Client: My target is a DUF5689 domain-containing protein from Hymenobacter: MFTSLLNKHTACAWLLPFLIILASCGSQDDKPEPTPQYVVKVKIISTDAGGLGAGGLVSITRLDKPRAVLLDASLPDNGIEEAETITSLKTGETVAVGLGFDKATTGSGIVPRTTSQLRGEIWVNGQLKASAELDRNTPSQNPDYPTNSARYTMGD

My starting minibinder is: DRIREFRFTATIRGVEVEVVMVVRFRGNNPNDYEILDVSASAPLSEKDADNLLFLFRIYRRLRERRRR

Folding the sequences together gives this model.
Amino acid sequence: MFTSLLNKHTACAWLLPFLIILASCGSQDDKPEPTPQYVVKVKIISTDAGGLGAGGLVSITRLDKPRAVLLDASLPDNGIEEAETITSLKTGETVAVGLGFDKATTGSGIVPRTTSQLRGEIWVNGQLKASAELDRNTPSQNPDYPTNSARYTMGD
Amino acid sequence: DRIREFRFTATIRGVEVEVVMVVRFRGNNPNDYEILDVSASAPLSEKDADNLLFLFRIYRRLRERRRR
């Protein structure tokens, strides 16, 4: 009884939730408990970021697997634009969202406006667990390219 | 699947760091890839590594523009 739920910019898309697999209190003492599954949604929201090369990158690290990119979004429009991706992760697995303005380099003459923002949100089972924002006042770890990021490890 | 190696320099917290990334691309979608290995000339925190992935994205886009 699974129905895929996708929100793909049409606003008409409707998704049913994933089947939740719950650890059962009735498990026998000599068996491992099932590892919980988490429904993870990552949203990237741009505001007034046209011309800045606004983008977002969502990655996951599954147990014993290399880090994989789930979404590489470019958000070129002014006003408000969104991108999102949905996945399922187990306890101990990690999701990260990276944000940047890839045209707002030092010396380019292109700077974020006071109203410009990128926001990344990590939602787990319908609850906001982590977020990051990038605007003109956000300290960047790279002086040439404004960036910020958030991450969350399932079961924290 | 194609495995490629990328070598670039990134400035992280005021320090220039030489980075080598080994990346596996799936199929014909250049945005569908896995990071098989990261080597850096200085230790990186988890947040540094997350930001580095976005810097890698920028590096690729700049390289593609210069090839024209």

Where do they meet?

Consultant: Binder strand 3 pairs with the target's backbone at R67 and V69. Binder helix 1 lies across the target's sheet, covering a hydrophobic patch around L57 and L99, flanked by positive R67 and R151 and negative D72 and D102. All structures and binding effects here are computed, not measured.

Client: What does I58Q do in the helix?

Consultant: It is predicted to weaken binding. Isoleucine rests against target D102 and Y145, while glutamine keeps only Y145, perhaps being too polar here. The start remains our baseline, the design that substitutions build on.

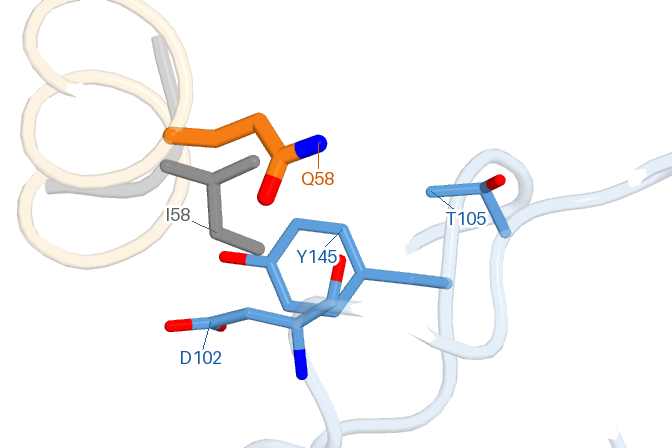
I58Q with target D102 and Y145, showing the old side chain in gray, the new in orange and target residues in blue. Dashes in these pictures mark polar contacts in a single prediction; only those that persist from model to model count as bonds in the text.

Client: And Y33H+E34D in strand 3?

Consultant: Predicted binding is weaker. Histidine preserves the pairing with target V69, while the shortened acid shifts from target A68 to P66. Either smaller side chain could be responsible.

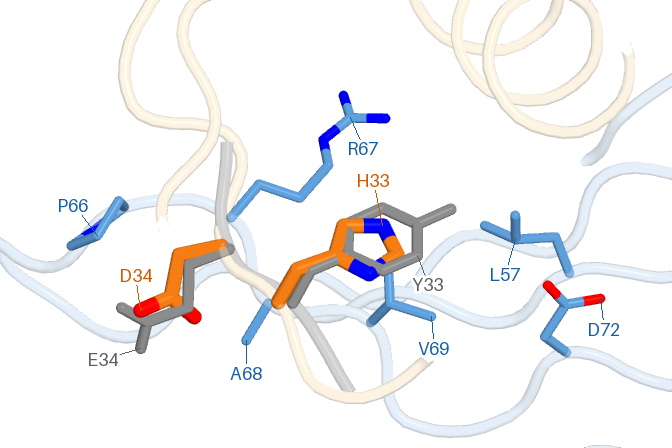
Y33H+E34D with target P66, A68 and V69.

Client: What about E46V+D50S in the helix?

Consultant: The pair is predicted to destabilize the complex greatly. Both acids form salt bridges to target R151, and D50 also to target R67. Losing those charges is a plausible cause, though the variant cannot be placed reliably.

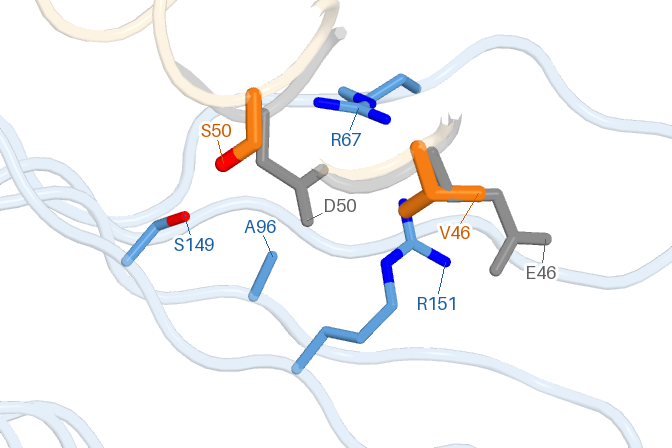
E46V+D50S laid onto the earlier pose, with target R67 and R151.

Client: R13H+L62I?

Consultant: Predicted binding is essentially unchanged. In the loop, histidine keeps arginine's backbone hydrogen bond to target Q141, and either helix residue only grazes target Y145. The baseline stays.

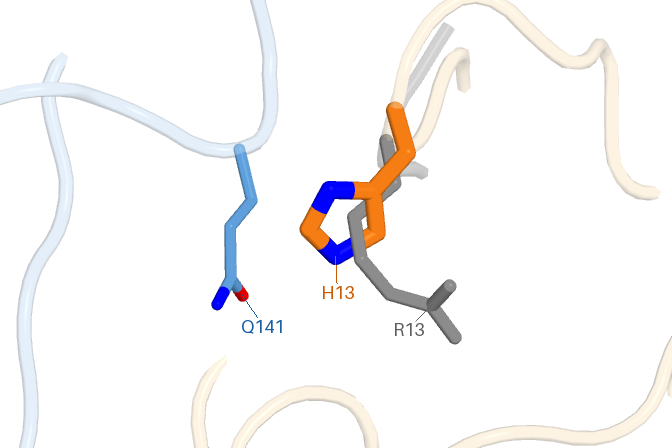
R13H beside target Q141.

Client: How does A49S+R57N fare in the helix?

Consultant: Predicted binding is much weaker. Arginine bridges target D72 and D102 and lies against target L57, whereas asparagine offers just a hydrogen bond to D72. Binder position 49 hardly reaches the target either way, so R57N is the likelier cause.

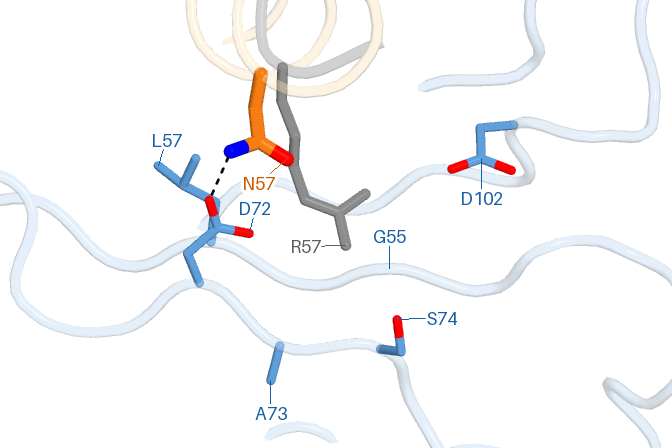
R57N with target L57, D72 and D102.

Client: And E34K+K47R?

Consultant: Together they are predicted to weaken binding sharply. On the helix, arginine keeps lysine's hydrogen bond to target N148 but loses target Q141 and S149. Binder position 34 still touches target A68, though its reversed charge may suit nearby target R67 poorly.

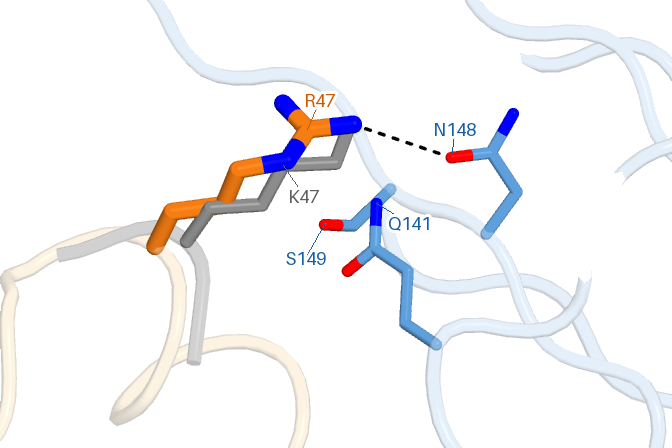
K47R with target Q141, N148 and S149.

Client: What about D32R, in the loop before strand 3?

Consultant: It is predicted to strengthen binding, and becomes the baseline. Aspartate only brushes target V69; arginine lies against target L70 and forms a salt bridge with target E84. Binder N31 also gains a backbone hydrogen bond to target D72. These gains apparently outweigh the helix's lost hydrogen bonds to target N148 and S149.

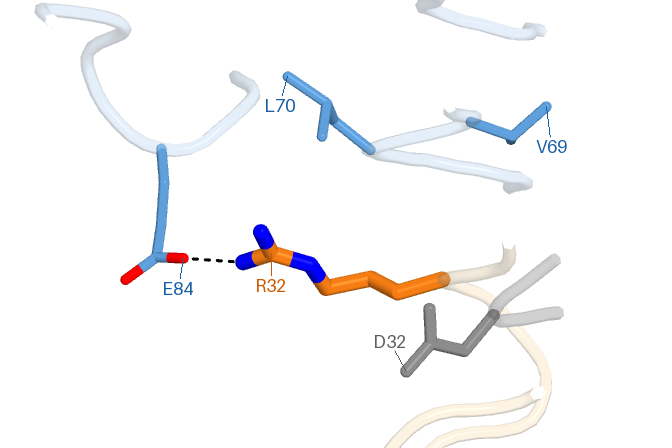
D32R with target V69, L70 and E84.

Client: R32F+R60A?

Consultant: This design is predicted to destabilize the complex severely. Phenylalanine gives up the bridge to target E84, and alanine removes one from the helix to target D72. Both losses may contribute.

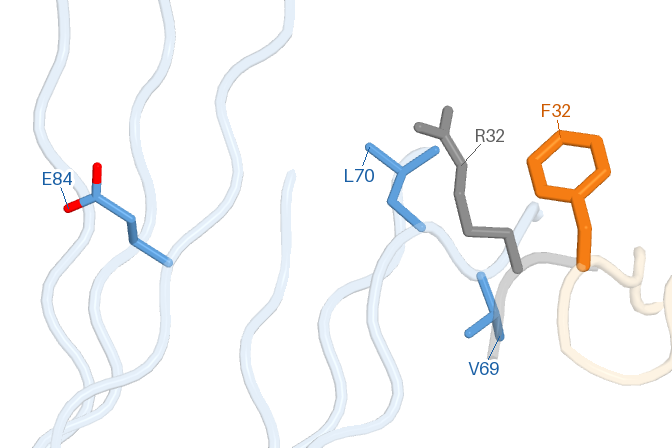
R32F with target L70 and E84.

Client: How about L53F+I58F in the helix?

Consultant: Predicted binding is weaker. Binder position 53 loses target V69, and position 58 trades target D102 for T105. The rings may fit less well than aliphatic chains, despite new contacts elsewhere.

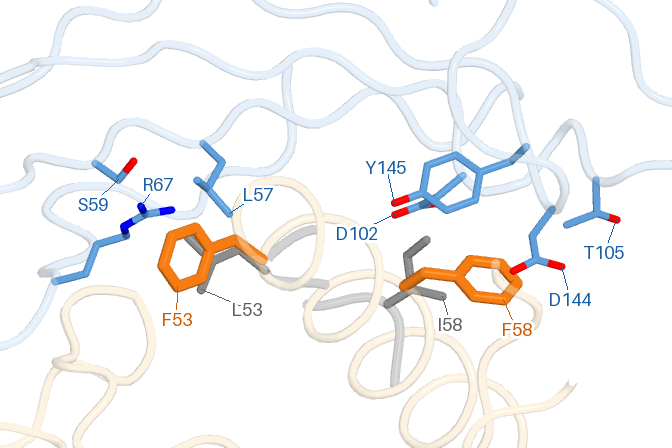
L53F+I58F with target L57, R67, D102, T105 and Y145.

Client: And L53I+R60W?

Consultant: Here predicted binding is far weaker. Isoleucine, branched closer to the backbone, also loses target V69, and tryptophan forfeits the bridge to target D72 without finding a lasting contact. Their effects cannot be separated.

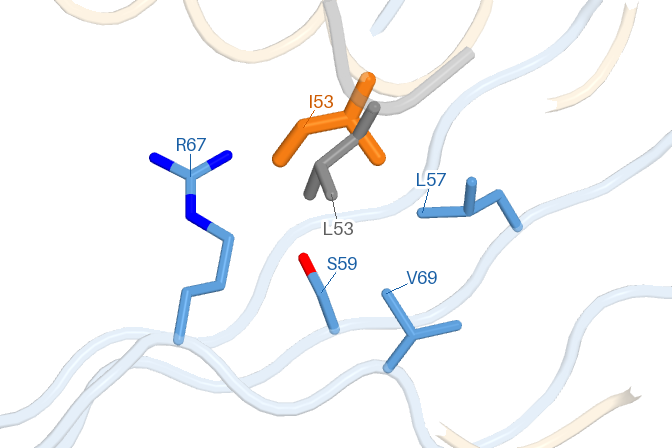
L53I with target L57, R67 and V69.

Client: Y33H+D50Q?

Consultant: It is predicted to weaken binding greatly, and no reliable pose emerges. Tyrosine contacts target V69 and D72, while aspartate bridges target R67 and R151. Both designs that neutralize binder D50 fare very badly, suggesting its charge matters, although neither isolates it.

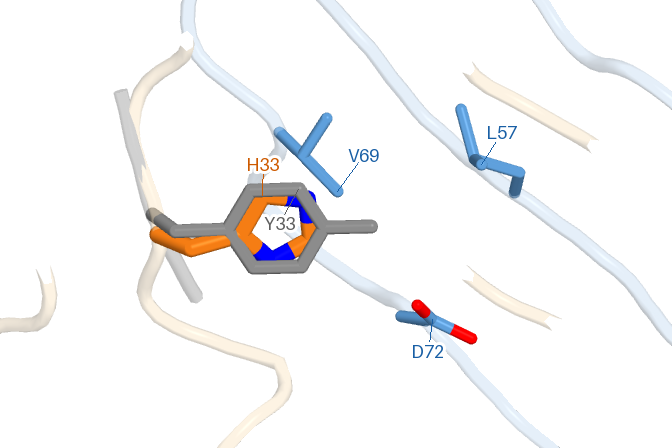
Y33H laid onto the earlier pose, with target V69 and D72.

Client: What does T11R+F54L do?

Consultant: It is predicted to stabilize the complex, so both substitutions join the baseline. In strand 1, threonine only skims target D144, whereas arginine rests on target P143. On the helix, leucine covers less of the sheet than phenylalanine, touching target G98 and T147, with a backbone hydrogen bond to target Y145. Either substitution could supply the gain.

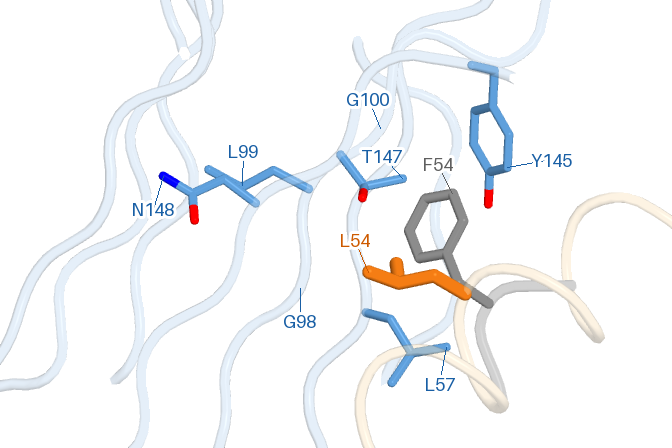
F54L with target G98, Y145 and T147.

Client: And R32W?

Consultant: Predicted binding is weaker. Tryptophan retains contact with target L70 but cannot form the salt bridge to target E84, which suggests that charge matters here beyond bulk.

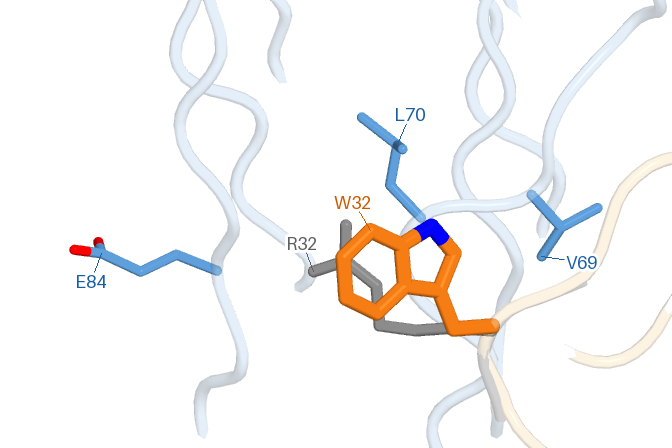
R32W with target L70 and E84.

Client: What about I35Y in strand 3?

Consultant: It is predicted to destabilize the complex greatly. Tyrosine keeps the pairing with target R67 and reaches target V69, but binder L53 loses its own contact with V69. The ring may crowd the helix's packing.

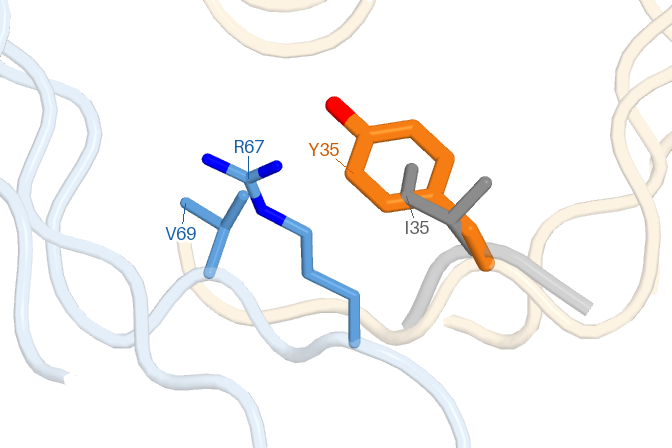
I35Y with target R67 and V69.

Client: R57K+R61K, in the helix?

Consultant: Predicted binding is stronger, making this the baseline. Binder K57 keeps the bridge to target D72, adds contact with target G56 and releases target D102, which binder R65 takes up. Binder K61 loses arginine's bridge to target D72. The slimmer lysines may let the helix settle better, but the contacts give no clear explanation.

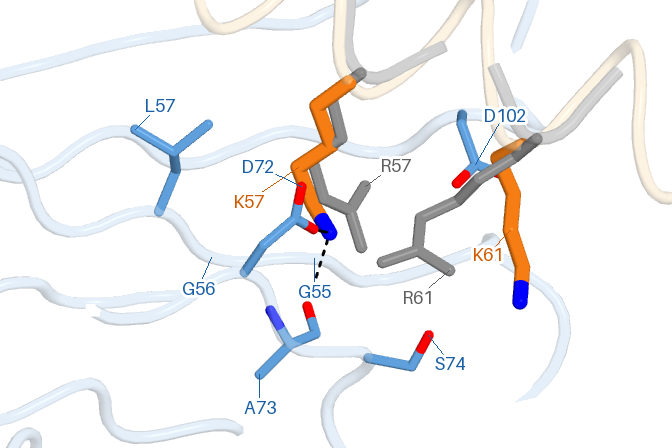
R57K+R61K with target G56, D72 and D102.

Client: And N31T in the loop?

Consultant: Predicted binding stays about level, so the baseline keeps asparagine. Both residues touch target D72 and bond to it through the backbone, which probably explains the tolerance.

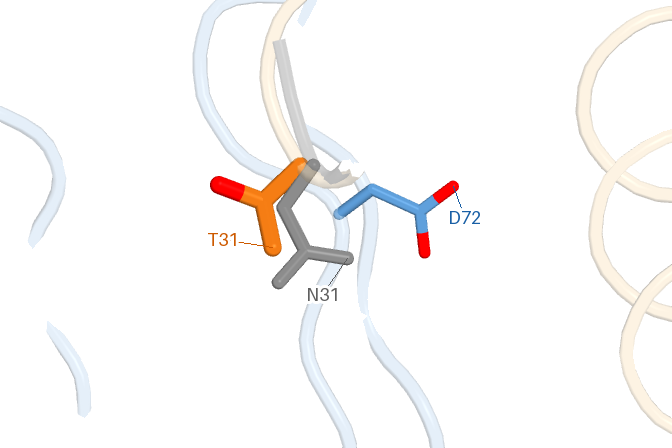
N31T beside target D72.

Client: What happens with the reversal L54F?

Consultant: There is no appreciable change in predicted binding, and leucine stays. Phenylalanine spreads beyond target G98 and L99 to G55, L57, G100 and Y145, while binder R11, L62 and R65 lose contacts. This hints that T11R drives the earlier gain, though the background now differs.

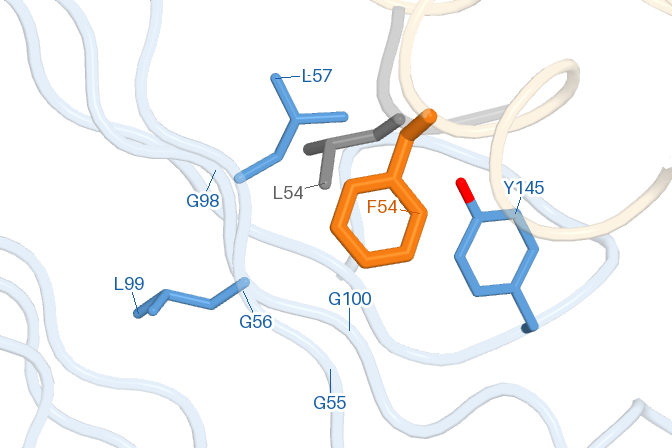
L54F with target L57, G98, L99 and Y145.

Client: E34Q+L53W?

Consultant: The pair is predicted to weaken binding substantially. Glutamine still touches target A68, but tryptophan loses target L57 and V69, keeping only R67. It is probably too large for leucine's place.

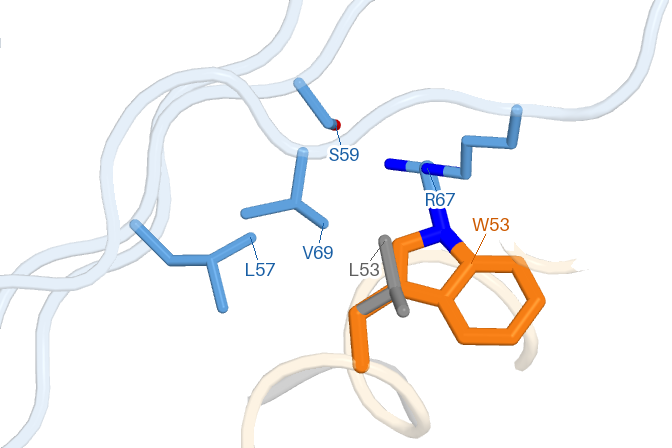
L53W with target L57, R67 and V69.

Client: Which design is best overall?

Consultant: The one carrying T11R+D32R+F54L+R57K+R61K, with a confidently modelled interface and far stronger predicted binding than the start: DRIREFRFTARIRGVEVEVVMVVRFRGNNPNRYEILDVSASAPLSEKDADNLLLLFKIYRKLRERRRR

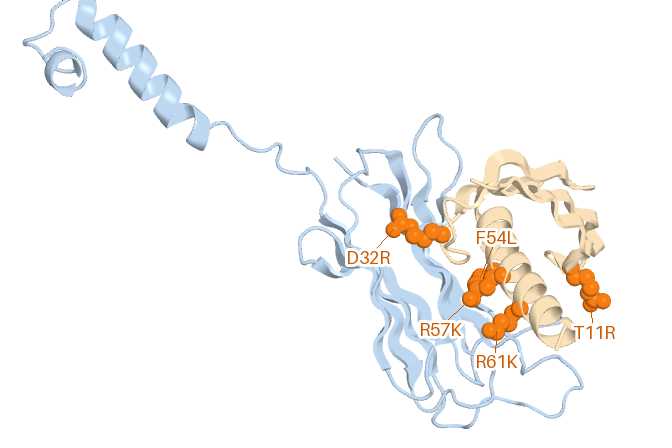
The final complex, with the target pale blue, the binder pale orange and substituted side chains as orange spheres.

Client: So what does this target want from a binder?

Consultant: The predictions favor backbone pairing through binder positions 31, 33 and 35, beside a helix with medium-sized aliphatic residues at 53 and 58 and leucine or phenylalanine at 54. Around that core, they favor complementary charges: acids at 46 and 50 facing the target's arginines, arginine at 32 for target E84, and long basic side chains at 57, 60 and 65 for target D72 and D102. Arginine at binder position 11 may help.

They disfavor tyrosine at binder position 35 and aromatics at 32. Judging from combined substitutions, they also disfavor rings at 53 and neutralizing the charges at 46, 50, 57 or 60.